# Designing a nanobody against an IrrE N-terminal-like domain-containing protein

Target sequence: MFKTPYITEVNILGTKVPVTVSEWKCNQEEADGLCIDTHIYLKEVYDDYEHFRRCLTHECFHALCEILGCQLDIHMEETLAHCVSLFFTQNQLVTSGET

Starting nanobody (VHH): QVQLVESGGGLVQAGGSLRLSCAVSGRTDRIYVTGWFRQAPGKEREFVAGIRIIGDRTYVADSAKGRFTISRDNAKNSVYLQMDSLKPEDTALYYCAAGKTRALYEFQDEGNVDYWGQGTQVTVSS

Folding the sequences together gives this model.
């Protein structure tokens, strides 16, 4: 069991995309995460850290598409969001080592 | 441009069934939710049912719950409303609707509908 950390926004291509943690909003849509009008919604609790990362990354991909004005077919966008989220979950990419 | 074409309306006796169809065409790549609204004479247009294209999540208004079922056929780009146990108060002009929102719950508000069909009449006689 992994509790969603304090988070209010993410930076996507220089745009601050708001994040709201709302179990209710996610449950109304029967979804583990949402991106609506370039606003990300997350659950309060996930199965584990990897589940949380997949959901956040998935919604960030939707927000990225909205910011870029991409005209992807929604099935293709969903497939790509899934694939990208799996890629980041399965790999530990190099990040800045600074604190 | 998105076009919504309804069919399947008609006259039916109380207790009967009808199946409405809506063919969705044009630039559909950003349509996430489709569904049905209805408007009886002299009344406000009201939500009947909606379906989210990704995952096929459905939501049916309380007045129709247990009697109406919404579904879709992705290959035909079509959405259907199966109406069973029809009552005279179901008499209305039924509109197919589509939205760019990913939130099916918010689609109940017609302000979040982006495209409308022209409507198909359903008349339920007693």
């Amino acid at each position: 069991m992994f509790k969603t950390p304090y988070i209010t926004e993410v930076n996507i291509l220089g745009t601050k995309v708001p994040v709201t943690v709302s179990e209710w909003k996610c449950n109304q849509e029967e979804a583990d995460g949402l991106c609506i009008d370039t606003h990300i919604y997350l659950k309060e609790v996930y199965d584990d850290y990897e589940h949380f990362r997949r959901c956040l990354t998935h919604e960030c991909f939707h927000a990225l598409c909205e910011i870029l004005g991409c005209q992807l077919d929604i099935h293709m966008e969903e497939t790509l969001a899934h694939c990208v989220s799996l890629f980041f979950t399965q790999n530990q990419l190099v990040t800045s080592g600074e604190t | 441009q998105v076009q919504l074409v309804e069919s399947g309306g008609g006259l039916v006796q109380a207790g009967g069934s009808l199946r409405l169809s809506c063919a969705v065409s044009g630039r559909t790549d950003r349509i996430y939710v489709t569904g049905w609204f209805r408007q009886a004479p002299g009344k406000e247009r009201e939500f009947v049912a909606g379906i989210r294209i990704i995952g096929d999540r459905t939501y049916v208004a309380d007045s129709a719950k247990g009697r109406f079922t919404i579904s879709r056929d992705n290959a035909k780009n079509s959405v259907y409303l199966q109406m069973d146990s029809l009552k005279p108060e179901d008499t209305a002009l039924y509109y197919c609707a589509a939205g760019k929102t990913r939130a099916l719950y918010e689609f109940q508000d017609e302000g979040n509908v982006d495209y409308w069909g022209q409507g198909t009449q359903v008349t339920v006689s007693s």

The site on this IrrE N-terminal-like domain-containing protein takes in helix residues K25, Q28, E29, H62, E66, I74, H75, E77 and E78, strand residues C35 and I36, and loop residues E30, Q71, L72 and D73. All structures and binding effects here are computed, and nothing has been measured.

Numbering is sequential along each chain, with no antibody scheme. Every swap is in the nanobody, and each candidate is built on and compared with the template, the best design so far.

1. Is D29Y+I54W+R102E predicted to harm binding? D29 (CDR1) makes a backbone hydrogen bond with target I74, and I54 (CDR2) rests against target I74, H75 and E78. R102 (CDR3) lies against target H62, hydrogen-bonds to the C35 backbone and forms salt bridges with E66 and E77. Yes, severely, and no reliable binding pose emerges. A glutamate facing E66 and E77 would plausibly be repelled, though any of the swaps could contribute.

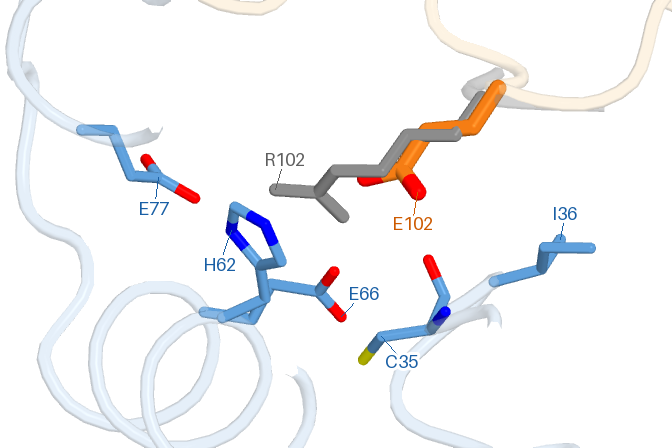
R102E overlaid on the earlier pose near target H62, E66 and E77, with the old side chain gray, the new one orange and target residues blue. Throughout, dashed lines are the polar contacts of just the one model drawn; the description keeps to bonds found in a majority of the models.

2. Does D29V+R102L+E106W make a weaker predicted binder? Besides D29 and R102, this changes E106 (CDR3), which forms a salt bridge with target K25. Yes, a much weaker one, with no dependable placement on the target. Neither leucine nor tryptophan can make a salt bridge, a possible cause that cannot be separated from D29V.

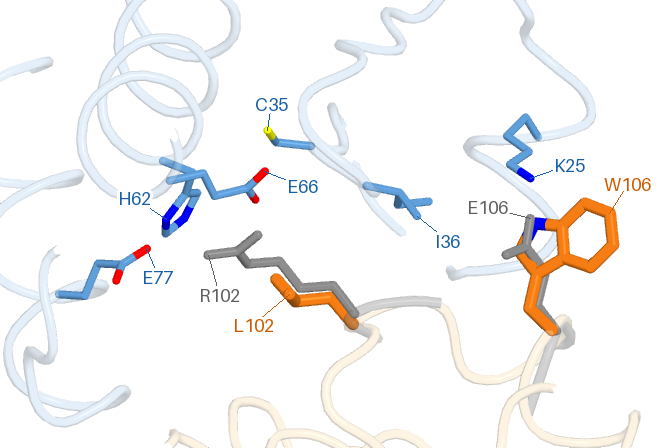
R102L and E106W overlaid on the earlier pose near target K25, E66 and E77.

3. Does Y32F+A103V help the modelled nanobody stick? Y32 (CDR1) touches target I74, and A103 (CDR3) touches target I36. No, predicted binding is far worse and the pose becomes uncertain. Both swaps look mild, but branched valine may crowd a space that suits alanine, or the tyrosine hydroxyl may matter.

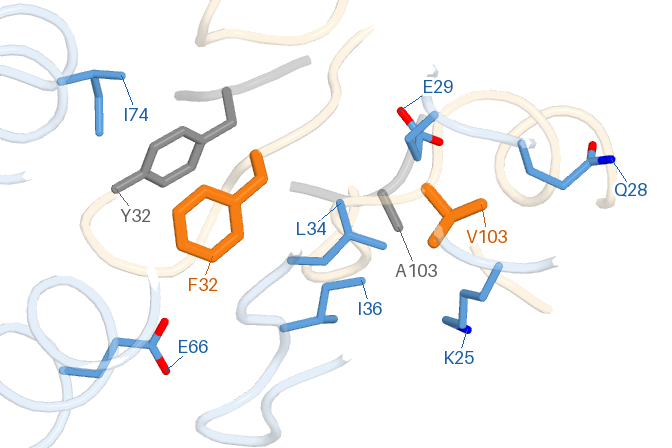
A103V and Y32F, with target residues including I36 and I74.

4. Would D29K+Y105N be expected to bind more weakly or more strongly? D29 has its backbone bond to target I74, while Y105 (CDR3) lies against target Q28 and hydrogen-bonds through its backbone to E29. Much more weakly, with no convincing pose. Losing the ring beside Q28 may be costly, although the lysine could also be responsible.

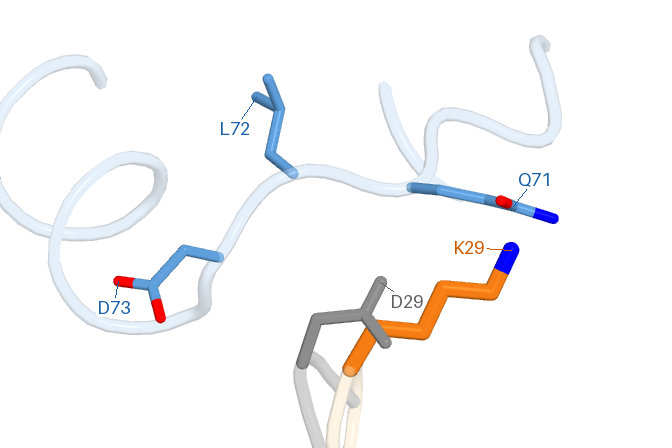
D29K overlaid on the earlier pose near target Q71, L72 and D73.

5. How does Y32E+R57Y+L104W affect predicted binding? Y32 touches target I74. R57 (CDR2) lies along target E30, forming a salt bridge with it and a hydrogen bond to the Q28 backbone. The backbone of L104 (CDR3) bonds to target E29. Very negatively, and the complex cannot be placed with confidence. Adding an acid and removing a base probably suits this acidic site poorly, and tryptophan adds bulk as well.

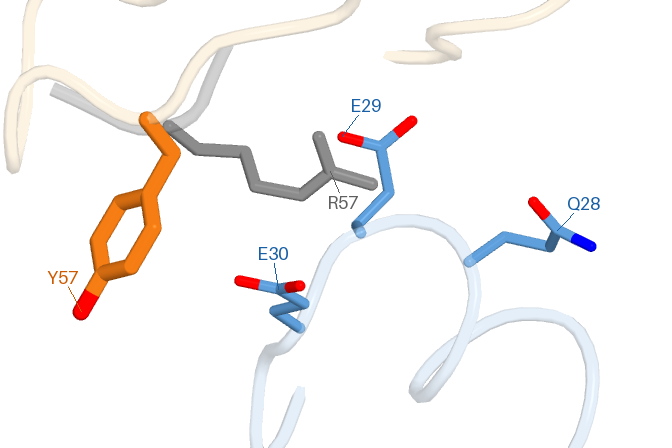
R57Y overlaid on the earlier pose near target Q28, E29 and E30.

6. Is D29N+Y105F+F107L detrimental to modelled binding? D29 bonds to the target I74 backbone, Y105 meets target Q28 and E29, and F107 (CDR3) has no lasting target contact. No, it is beneficial, and this candidate becomes the template. N29 now touches target Q71 in place of the I74 bond, F105 keeps the tyrosine's contacts, and L107 makes no lasting ones. Nanobody R30 (CDR1) loses its salt bridge to target E77. Removing a negative charge near target D73 may help, but the gain belongs to the swaps as a group.

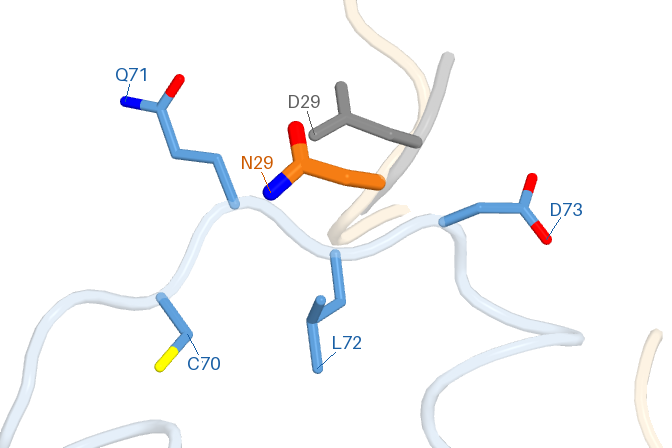
D29N beside target C70, Q71, L72 and D73.

7. Does I53S weaken predicted binding? I53 (CDR2) sits against target I74. No, it strengthens it, and the swap joins the template. S53 only grazes target I74 and H75. Nanobody N29 leaves target Q71 for D73 and regains the backbone bond with I74, while R30 bonds to the target L72 backbone. Framework N74 loses its hydrogen bond to target H75. The smaller side chain may let CDR1 settle better in this template.

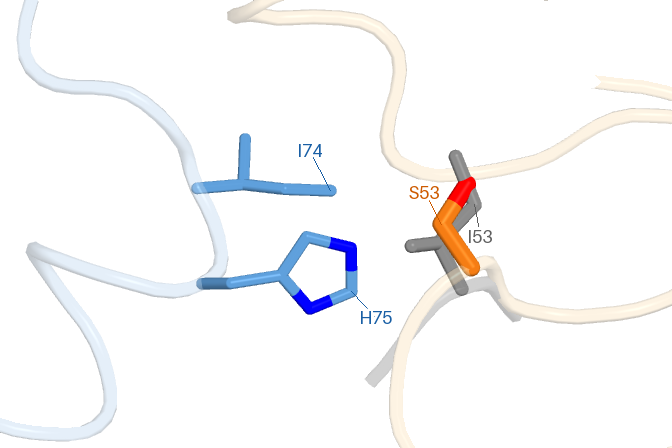
I53S beside target I74 and H75.

8. Does R102N improve the computed grip? R102 hydrogen-bonds to target H62 and the C35 backbone and pairs with E66 and E77. No, predicted binding is far worse, with no trustworthy pose. This lone swap shows that the position matters. Asparagine can hydrogen-bond, but it probably lacks the reach and charge needed here, as the earlier glutamate and leucine would.

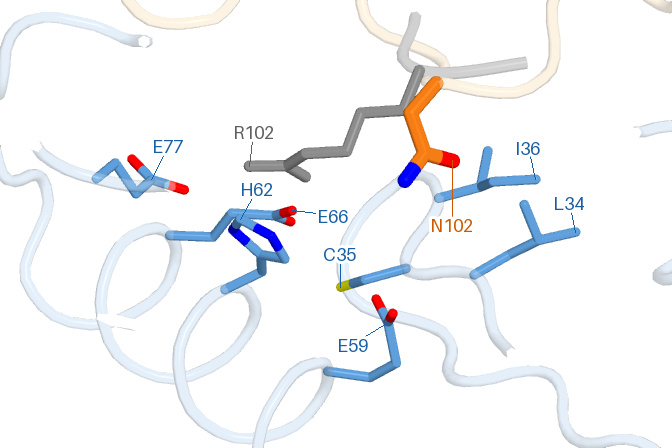
R102N among target residues including C35, H62, E66 and E77.

9. Would Y32W+K100L be expected to bind more weakly or more strongly? Y32 touches target I74, and K100 (CDR3) has no persistent target contact. Much more strongly, so both swaps enter the template. W32 spreads across target H62, I74 and E77, while L100 still has no stable contact. The larger ring probably fills the space better, though L100 could help indirectly by shaping CDR3.

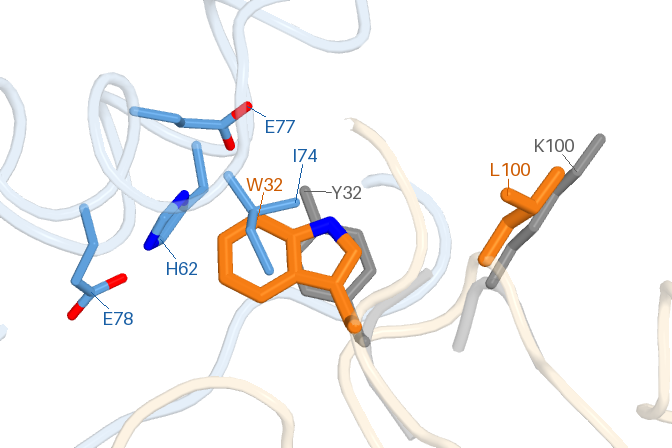
Y32W and K100L, with target H62, I74, E77 and E78.

10. What does S53I+E106L do to predicted binding? S53 brushes target I74 and H75, and E106 pairs with target K25. Very little, and the template stays. I53 rests on target I74 again, while L106 gives up K25 and touches target I36. A nonpolar contact may be making up for the lost salt bridge.

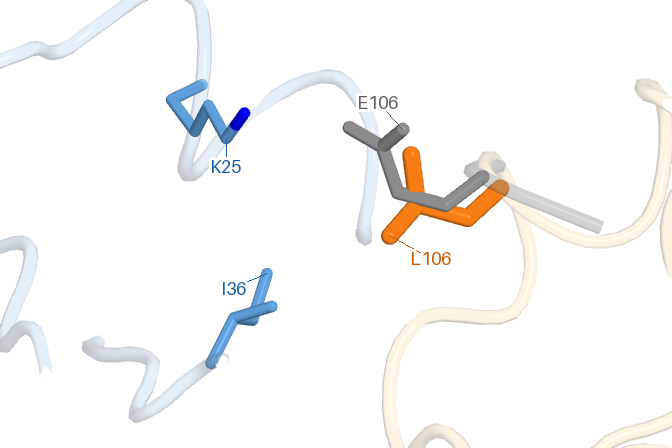
E106L with target K25 and I36.

11. Is R30L harmful to predicted binding? In this template R30 touches target Q71, bonds to the L72 backbone and again forms a salt bridge with E77. No, it is about neutral and is not kept. L30 retains only the Q71 contact, while nanobody R102 gains a hydrogen bond to target H62 and A103 touches target E29. This arginine's polar contacts appear dispensable, or are offset by those gains.

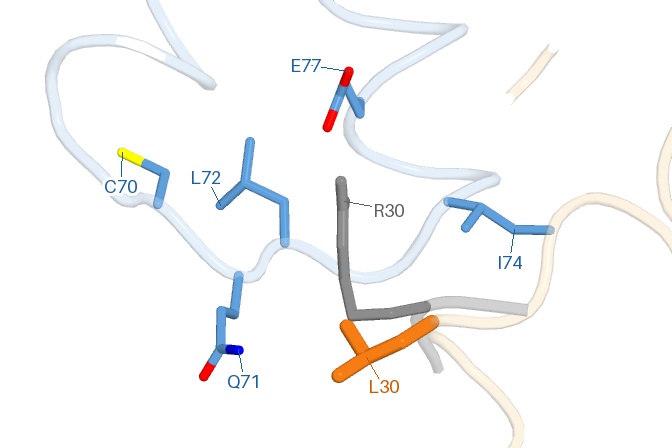
R30L with target residues including Q71, L72 and E77.

12. Does S53I alone make a weaker modelled binder? S53 makes only glancing contact with target I74 and H75. No, predicted binding is about the same, and serine stays. I53 leans on target I74, and nanobody R102 gains the hydrogen bond to target H62. Serine's earlier advantage seems to depend on context, perhaps fading once W32 and L100 are present.

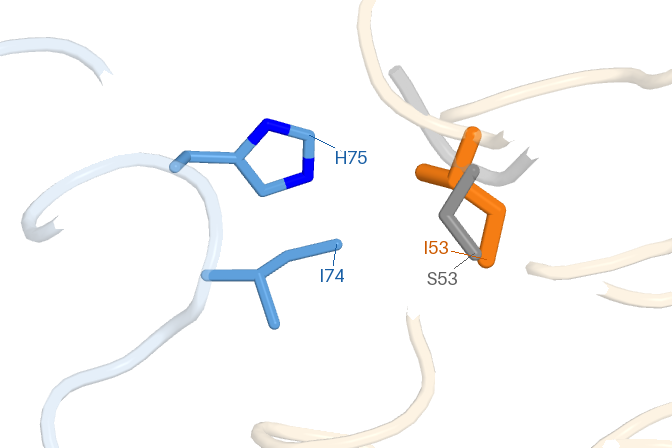
S53I beside target I74 and H75.

13. Does R52E+S53K+A103I make the nanobody stick better in the model? R52 (CDR2) forms a salt bridge with target E29, S53 skims target I74 and H75, and A103 touches target I36. No, predicted binding is far worse, and no clear pose remains. E52 would face a like charge, and isoleucine may crowd position 103 as valine might have. No swap is isolated.

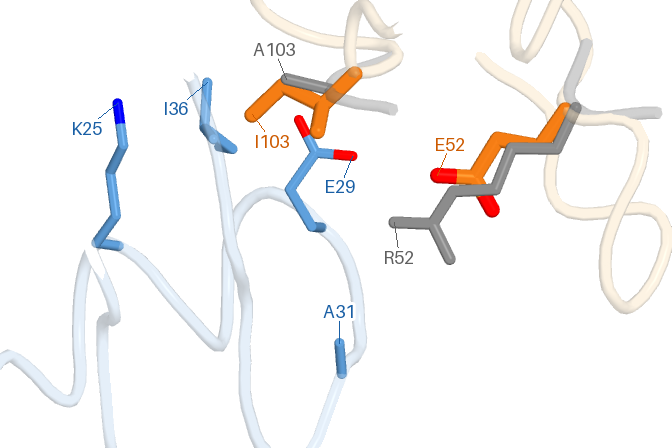
A103I and R52E overlaid on the earlier pose near target K25, E29, A31 and I36.

14. Would L104H be expected to bind more weakly or more strongly? L104 hydrogen-bonds through its backbone to target E29. Much more weakly. H104 keeps that bond and also presses against E29, while nanobody R57 loses its bond to the target Q28 backbone. These small changes do not fully explain the drop, but leucine may help hold the neighboring loops in shape.

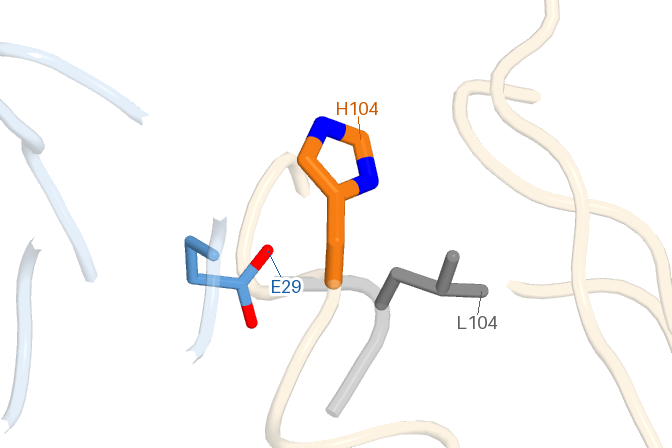
L104H beside target E29.

15. How is modelled binding affected by I54L+L104P? I54 rests against target I74, H75 and E78, and L104 has its backbone bond to target E29. Negatively. L54 keeps the same partners, but P104 barely reaches E29. Nanobody R57 leaves target Q28 and E30 for A31, while R52 gains a salt bridge to target E78 and R102 a bond to target H62. Proline has no backbone NH to donate and may distort the loop, making it the likelier cause, though I54L is not tested alone.

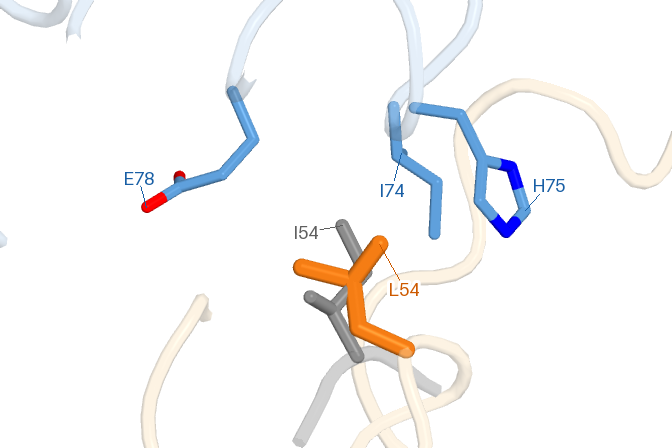
I54L with target I74, H75 and E78.

16. Is T34L+E106L deleterious to predicted binding? T34 (CDR1) has no consistent target contact, and E106 pairs with target K25. No, it is roughly neutral, and the template stands. L34 makes no lasting contact either, and L106 again trades target K25 for I36, suggesting that either interaction can serve.

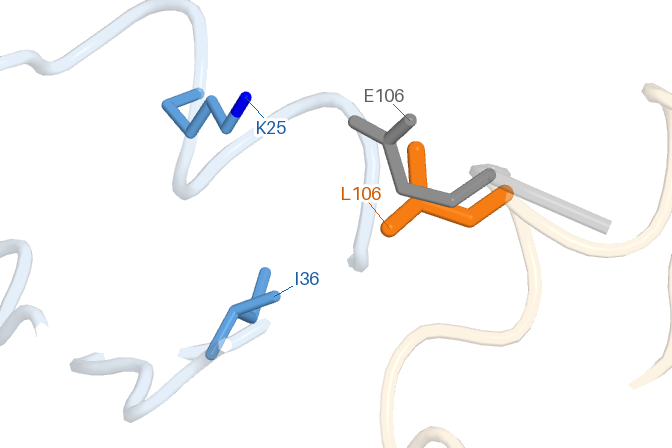
E106L with target K25 and I36.

The best design overall is candidate 9, which carries D29N+Y32W+I53S+K100L+Y105F+F107L. It has a confidently modelled interface and is predicted to bind far better than the starting nanobody.

Final sequence: QVQLVESGGGLVQAGGSLRLSCAVSGRTNRIWVTGWFRQAPGKEREFVAGIRSIGDRTYVADSAKGRFTISRDNAKNSVYLQMDSLKPEDTALYYCAAGLTRALFELQDEGNVDYWGQGTQVTVSS

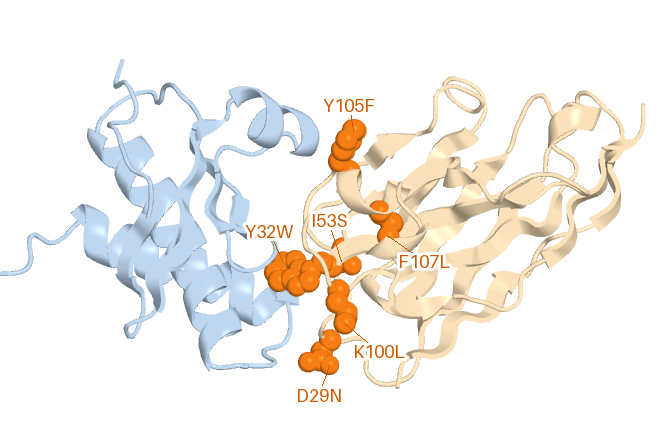
The final complex, with the target pale blue, the nanobody pale orange and side chains that differ from the start as orange spheres.

For this target, the predictions favor long, positively charged side chains facing its glutamates. The clearest case is nanobody R102, reaching target E66 and E77. R52 and R57 pair with target E29 and E30, although they were changed only alongside other positions.

The favored design also covers target I74 with nonpolar surface from W32 and I54, and places neutral N29 beside target D73. In CDR3 it keeps small A103 against target I36, leucine at 104 with its backbone bonded to target E29, and an aromatic ring at 105 against target Q28. There is latitude at nanobody positions 30 (arginine or leucine), 53 (serine or isoleucine in the final design) and 106 (glutamate or leucine).

The predictions argue against replacing R102 or putting histidine at 104. Less certainly, because the swaps came in groups, they discourage new acids at 32 or 52, larger side chains at 103, proline or tryptophan at 104, and losing the ring at 105.